Designing a minibinder against a FabA-like protein

The target was a FabA-like domain-containing protein from Methylomagnum ishizawai. Its binding site combined loops rich in ring side chains, helical residues and a stretch of beta strand.

Target sequence: MEFTIPQQHPALAGHFPGRPIVPGVVVLDEVLALLARIEPARRVSGIVSAKFTGILAPGEACRVEFEPRADGGVRFICVAAGRPIASGLLALLPP

Starting binder, 86 residues: GIFMYSFELYKDEEGNDVIAIFSRLGLPGKPPIYKTYIIPLKSKEAKKEFEKIIKELKEIAKKLKNSLPEIKVISLSEEEVLKLLQ

This is the structural model for those sequences.
Amino acid sequence: MEFTIPQQHPALAGHFPGRPIVPGVVVLDEVLALLARIEPARRVSGIVSAKFTGILAPGEACRVEFEPRADGGVRFICVAAGRPIASGLLALLPP
Amino acid sequence: GIFMYSFELYKDEEGNDVIAIFSRLGLPGKPPIYKTYIIPLKSKEAKKEFEKIIKELKEIAKKLKNSLPEIKVISLSEEEVLKLLQ
């Protein structure tokens, strides 16, 4: 699964002039949207953890991989051009 | 989620460390509202400003009283930010 953030995305305004950076909440919002597409019957109940370790530029493709966990949650990993961008754990309600 | 926020460590245009606080508020039938707060780590008022902003964000989360658990984004925890702002 992949997403891109357009340069005109409202969350990009004003940070930083000449160096637009995709905020972590925007990355996570897209991760949640992608998860909802592949598991529409399940609901996210919380974010157990999230780390943003790399900078995603607008227009840059970000690949998201989901890994189911034994406890019913889902791990996510975001990579762009071979660079780690973000990773974390999501808690989901039972089906 | 309806309301999310994150704390992220960046370098500004001059190379100074800053804490960026990003929030995202989604309301039914409306576009999301995004806000950004920038706190330079070298600011003498940084801790007070951070605590003020966090209080505001927590009050927004409390007022929403939605049926879903609060979802927050954590690149840095609140405790980790407070350590940086000592």

At the start, binder Tyr10, Phe22, Thr36 and Ile38 covered the target loop around His15 and Phe16. Binder Arg24 formed a salt bridge with target Asp29, while binder Ile71, Val73 and Ser75 lay against a hydrophobic patch that included target Ile47 and Phe52. All structures and effects on binding described here were computed rather than measured. Each mutant was made from the running best, initially the starting binder, and compared with it.

1. E14K/F22H/S75N was a better predicted binder and became the running best. His22 sat against target His15 and Pro23 as Phe22 had, offering a polar ring in place of an oily one. Asn75 only grazed target Phe52 and Thr53, and position 14 made no lasting contact. Elsewhere, binder Tyr34 gained a hydrogen bond to target Asp29, but no single edit could be credited.

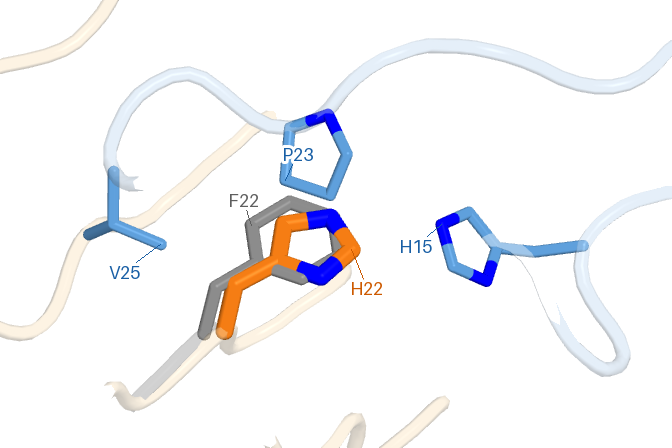
F22H beside target His15, Pro23 and Val25, with the old side chain gray, the new one orange and target residues blue. Only one of the repeated predictions is pictured each time, with dashes for its possible hydrogen bonds; only those that persist from model to model count as bonds in the text.

2. Y10F/I38F/V73I was expected to reduce affinity. Tyr10 and Ile38 had both rested on target Phe16, so losing a hydroxyl and adding bulk may have disturbed that fit. The mutant could not be placed reliably, leaving its contacts unknown.

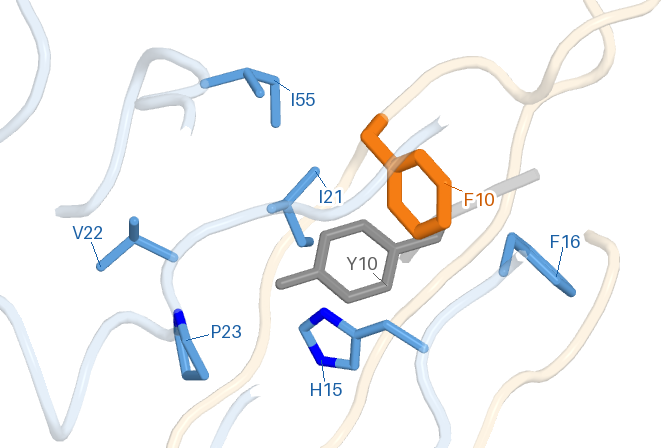
Y10F with target His15, Phe16, Ile21 and nearby residues.

3. Y5F/Y10E scored above the running best and was carried forward. Tyr10 had lain against target Phe16 and Ile21; Glu10 kept the Phe16 contact and hydrogen-bonded to target His15, as binder His22 now did too. Position 5 only brushed target Val25 either way, so polar partners for the histidine seemed the likelier source of the gain.

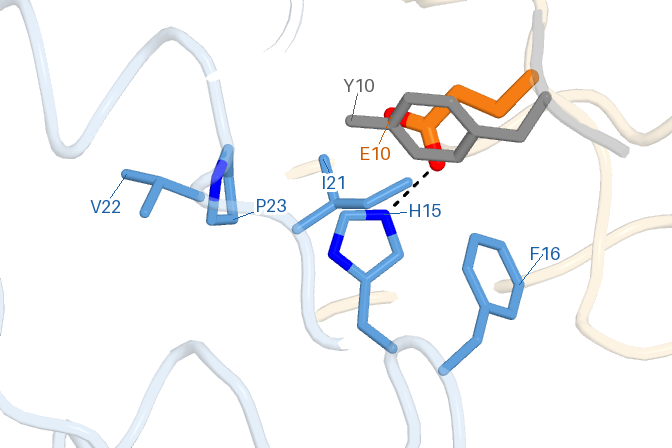
Y10E near target His15, Phe16, Ile21 and Pro23.

4. E8K/I38L/N75K was predicted to be neutral and was not kept. Lys8 traded the hydrogen bond from Glu8 to the target Gly24 backbone for bonds to the backbone of Phe52 and Gly54. Lys75 lost the hold that Asn75 had on target Phe52, so gain and loss may have cancelled. Leu38 preserved the packing against target Phe16.

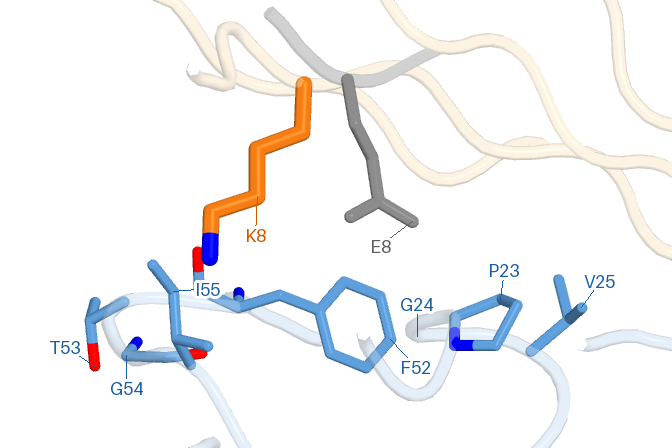
E8K among target Gly24, Phe52, Gly54 and their neighbours.

5. E10A/I74M was expected to be a much weaker binder. Alanine could not hydrogen-bond to target His15, and the bonds from binder His22 to His15 and from the binder Lys11 backbone to target Arg19 also vanished. Position 74 moved from target Ala50 to Ile47. The loosened loop contacts were a plausible cause, though Met74 may have contributed.

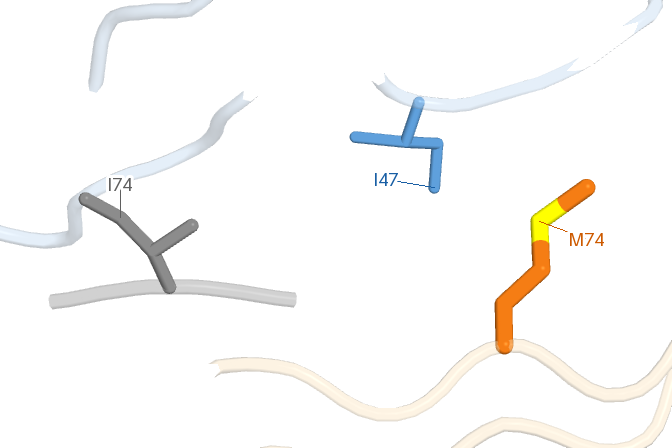
I74M beside target Ile47, with the old binder laid onto the new pose.

6. E8Y/E10Q/I38T scored far below the running best. It replaced the glutamates that bonded to target Gly24 and His15, and put a smaller, polar residue where Ile38 had met target Phe16. No dependable model of the complex emerged to separate these effects.

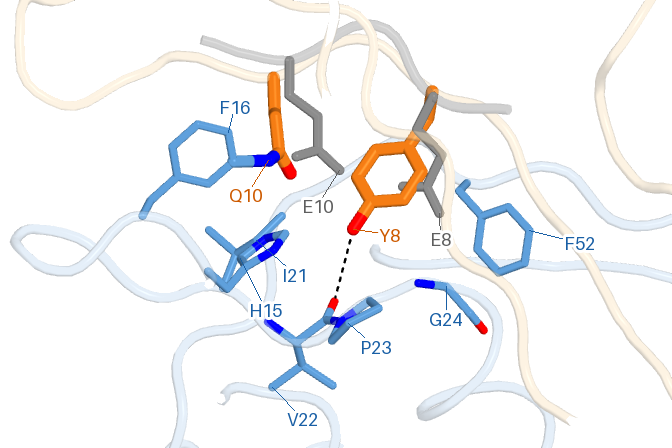
E8Y and E10Q with target His15, Phe16, Gly24 and Phe52.

7. I71G/I74L was expected to enhance affinity, and both edits were retained. Ile74 had touched target Ala50, whereas Leu74 also reached Phe52, as did binder Ser6. Leucine branches farther from the backbone, which may have suited this hydrophobic patch. Position 71 had no stable contact, although glycine could have helped the loop adjust.

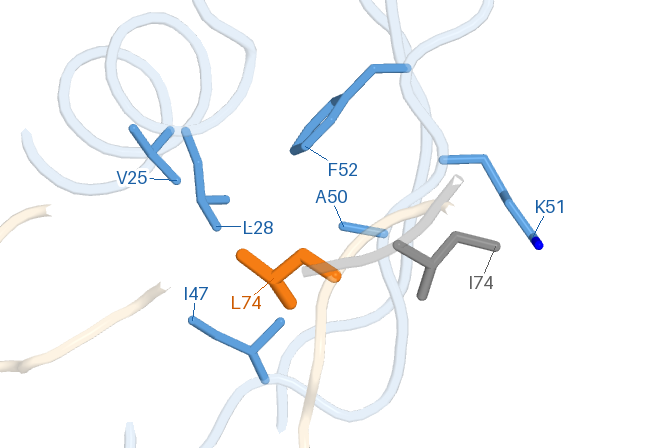
I74L near target Leu28, Ile47, Ala50 and Phe52.

8. E10F/N75G was predicted to be strongly deleterious, with no trustworthy bound structure. Phenylalanine could not replace the hydrogen bond from Glu10 to target His15. Asn75 had been bonding along target Ala50, Lys51 and Phe52, partly through its own backbone, and glycine may have left that segment too mobile.

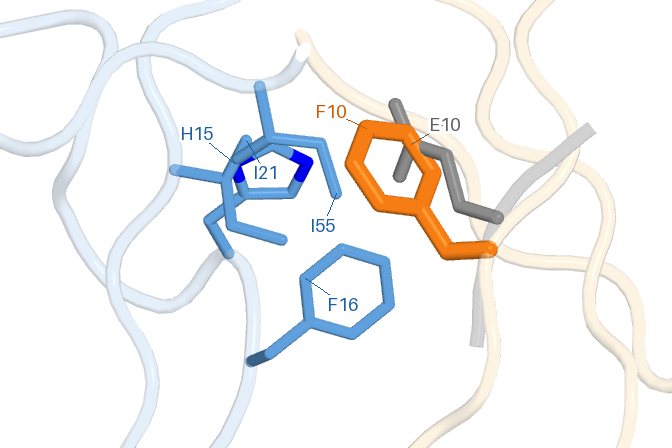
E10F with target His15, Phe16, Ile21 and Ile55.

9. R24A/Y34H/N75V gave a far poorer predicted binder. Ala24 lost the salt bridge to target Asp29. His34 still bonded to Asp29 and touched target Ala11, but gave up the tyrosine's packing on His9, Pro10 and Val26. Val75 lost the hydrogen bonds to the target strand, and the binder shifted; any of these losses could have mattered.

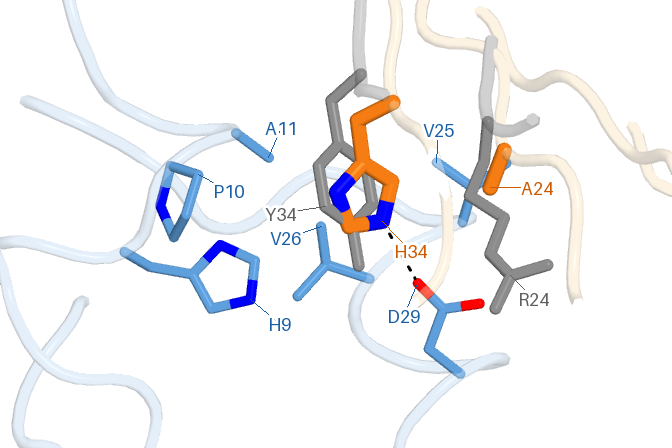
Y34H and R24A around target His9, Pro10, Ala11, Val25, Val26 and Asp29.

10. D12Y/Y34F/T36Y was expected to reduce affinity sharply. Phe34 remained well packed but lacked the hydroxyl that had bonded to target Asp29. Tyr12 bonded to the target Phe16 backbone while the backbone link to Arg19 disappeared, and Tyr36 leaned on target His15. The binder changed position, and the added aromatic contacts apparently did not compensate.

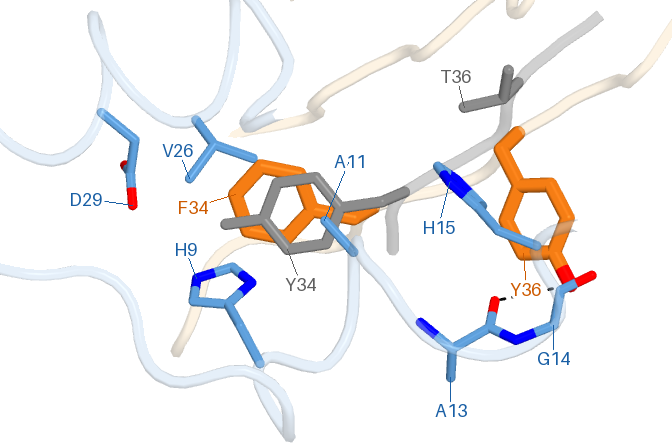
Y34F and T36Y with target His9, Ala11, His15, Val26 and Asp29.

11. E8D/H22Q scored below the running best. Gln22 reproduced the histidine's contacts with target His15 and Pro23. Asp8, one methylene shorter than glutamate, lost the bond to the target Gly24 backbone and only skimmed Phe52. That suggested a problem of reach at position 8, without clearing Gln22.

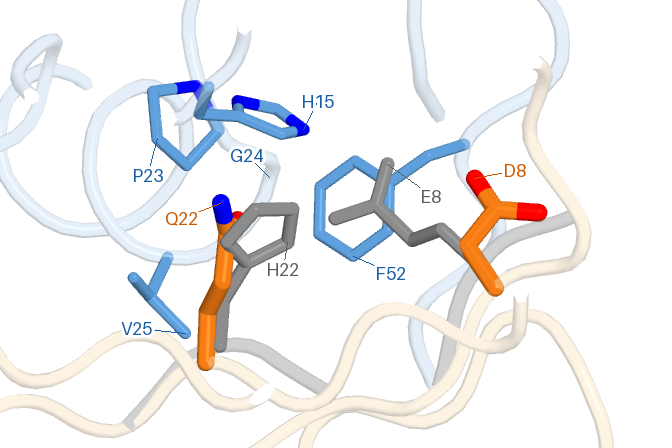
H22Q and E8D near target His15, Pro23, Gly24 and Phe52.

12. A20V/Y34E was a much poorer predicted binder, and its placement was uncertain. Glu34 removed the ring that had covered target His9, Pro10, Ala11 and Val26, and would probably repel nearby Asp29. Val20 also added bulk where alanine had just reached target His15.

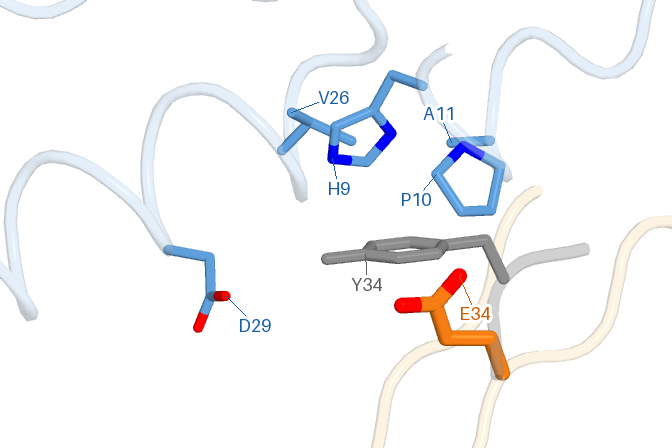
Y34E with target His9, Pro10, Ala11, Val26 and Asp29.

13. E45K/N66I/V73P was predicted to be beneficial and became the running best. None of these loop positions touched the target consistently before or after, so the contacts did not explain the gain. Pro73 might have stiffened the approach to binder Leu74 and Asn75.

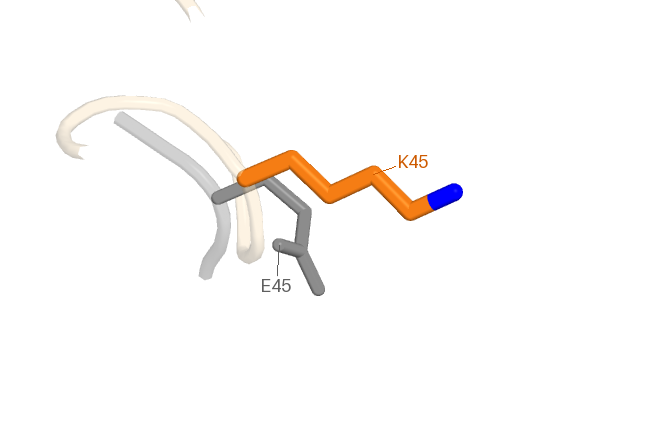
E45K, with no target residue close enough to be drawn.

14. E10Y/P69R was expected to be a far weaker binder. Restoring tyrosine removed the carboxylate that had partnered target His15, while Arg69 introduced a charge where proline had rested on hydrophobic target Ile47. Either could have hurt, but the model was too uncertain to show new contacts.

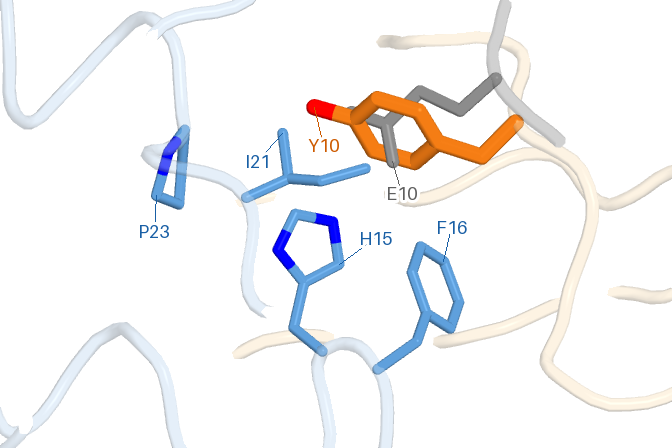
E10Y beside target His15, Phe16, Ile21 and Pro23.

15. E8D/D12L/E13R scored far below the running best and yielded no reliable complex. Besides shortening Glu8 again, it replaced Asp12 and Glu13, which had lain against target Phe16 and Pro17. The larger drop than in mutant 11 hinted that those positions also mattered.

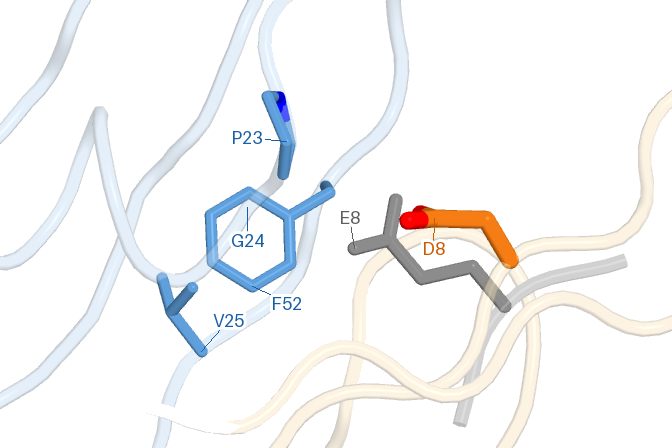
E8D with target Pro23, Gly24, Val25 and Phe52.

16. E10T/D12F/L68W was predicted to be highly deleterious. Threonine was probably too short to bond to target His15 as Glu10 had, and large rings replaced residues packed against target Phe16 and Ile47. Without a credible bound structure, crowding remained a guess.

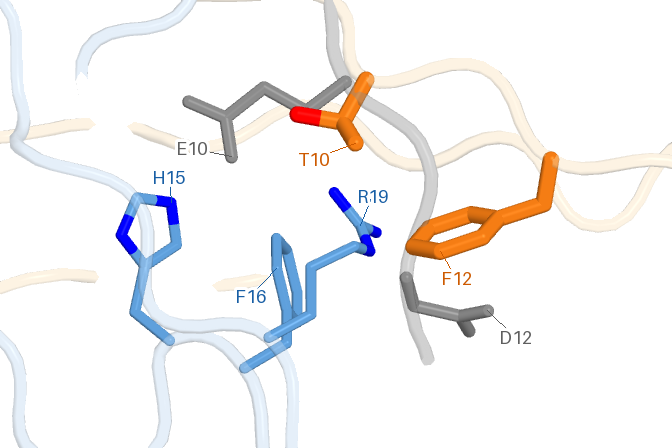
D12F and E10T near target His15, Phe16 and Arg19, with the mutant laid onto the earlier design's pose.

17. M4I/H22L/N75S was expected to reduce affinity greatly. Leu22 still lay against target His15 and Pro23 but offered no hydrogen bond, and Ser75 touched target Phe52 without the asparagine's bonds to that strand. Ile4 kept target Leu28 while exchanging Ile47 for Val25. Packing largely survived, which pointed toward the missing hydrogen bonds.

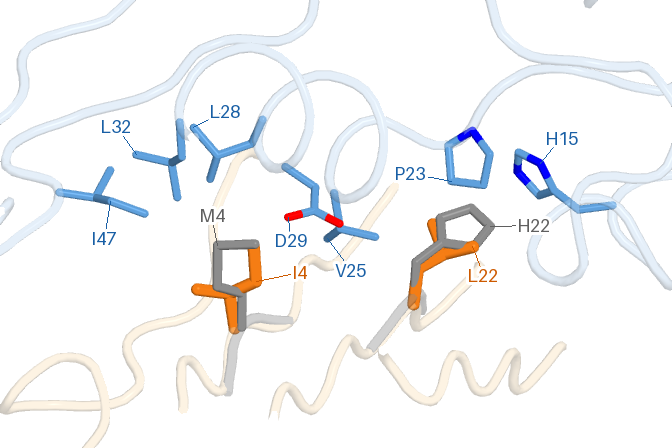
M4I and H22L with target His15, Pro23, Val25, Leu28 and Ile47.

18. K11E/N75I was a far poorer predicted binder, with no well-defined placement. Lys11 had bonded to target Arg19 through its backbone, so that contact gave no clear reason for a charge reversal to hurt. Ile75 lacked the amide that had bonded to the target Phe52 backbone, a possible contributor.

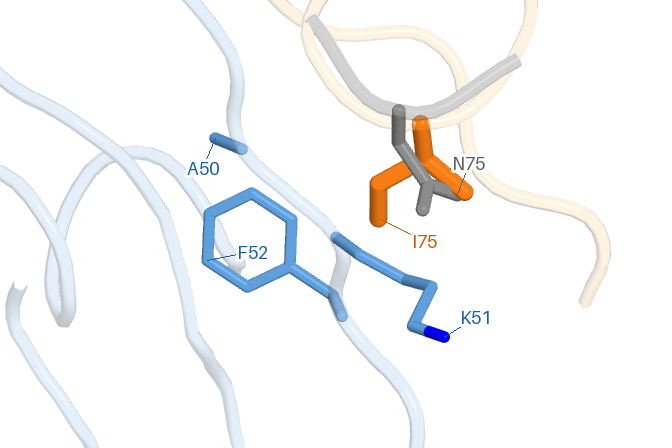
N75I beside target Ala50, Lys51 and Phe52.

The overall best was mutant 13, a far better predicted binder than the start, with a confidently modelled interface. It carried Y5F/Y10E/E14K/F22H/E45K/N66I/I71G/V73P/I74L/S75N.

Final sequence: GIFMFSFELEKDEKGNDVIAIHSRLGLPGKPPIYKTYIIPLKSKKAKKEFEKIIKELKEIAKKLKISLPEGKPLNLSEEEVLKLLQ

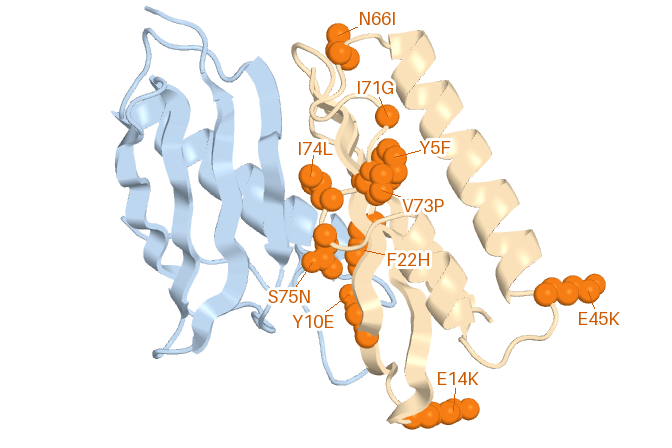
The whole final complex, with the target pale blue, the binder pale orange and side chains that differ from the start as orange spheres.

For this target, the predictions favored specific hydrogen bonds set within close packing, although edits always came in groups and individual roles were therefore inferred. At the target His15 loop, they favored binder Glu10 and His22 as polar partners, with Asp12 and an aliphatic residue at 38 against target Phe16. Every mutant that replaced Glu10 or put a bulky residue at 12 fared much worse. At target Asp29, they favored binder Arg24 for the salt bridge and Tyr34 for both its broad ring and its hydroxyl.

On the patch formed by target Leu28, Ile47 and Phe52, the preferred binder residues were the hydrophobic Met4, Leu68, Pro69 and Leu74. Beside them, binder Glu8 reached the target Gly24 backbone and Asn75 bonded along the target strand. Losing Asn75 was tolerated only in the mutant where Lys8 bonded to that strand instead. The predictions argued against shortening the glutamates at 8 and 10, placing an acid next to target Asp29, and exchanging hydrogen-bonding side chains for purely hydrophobic ones.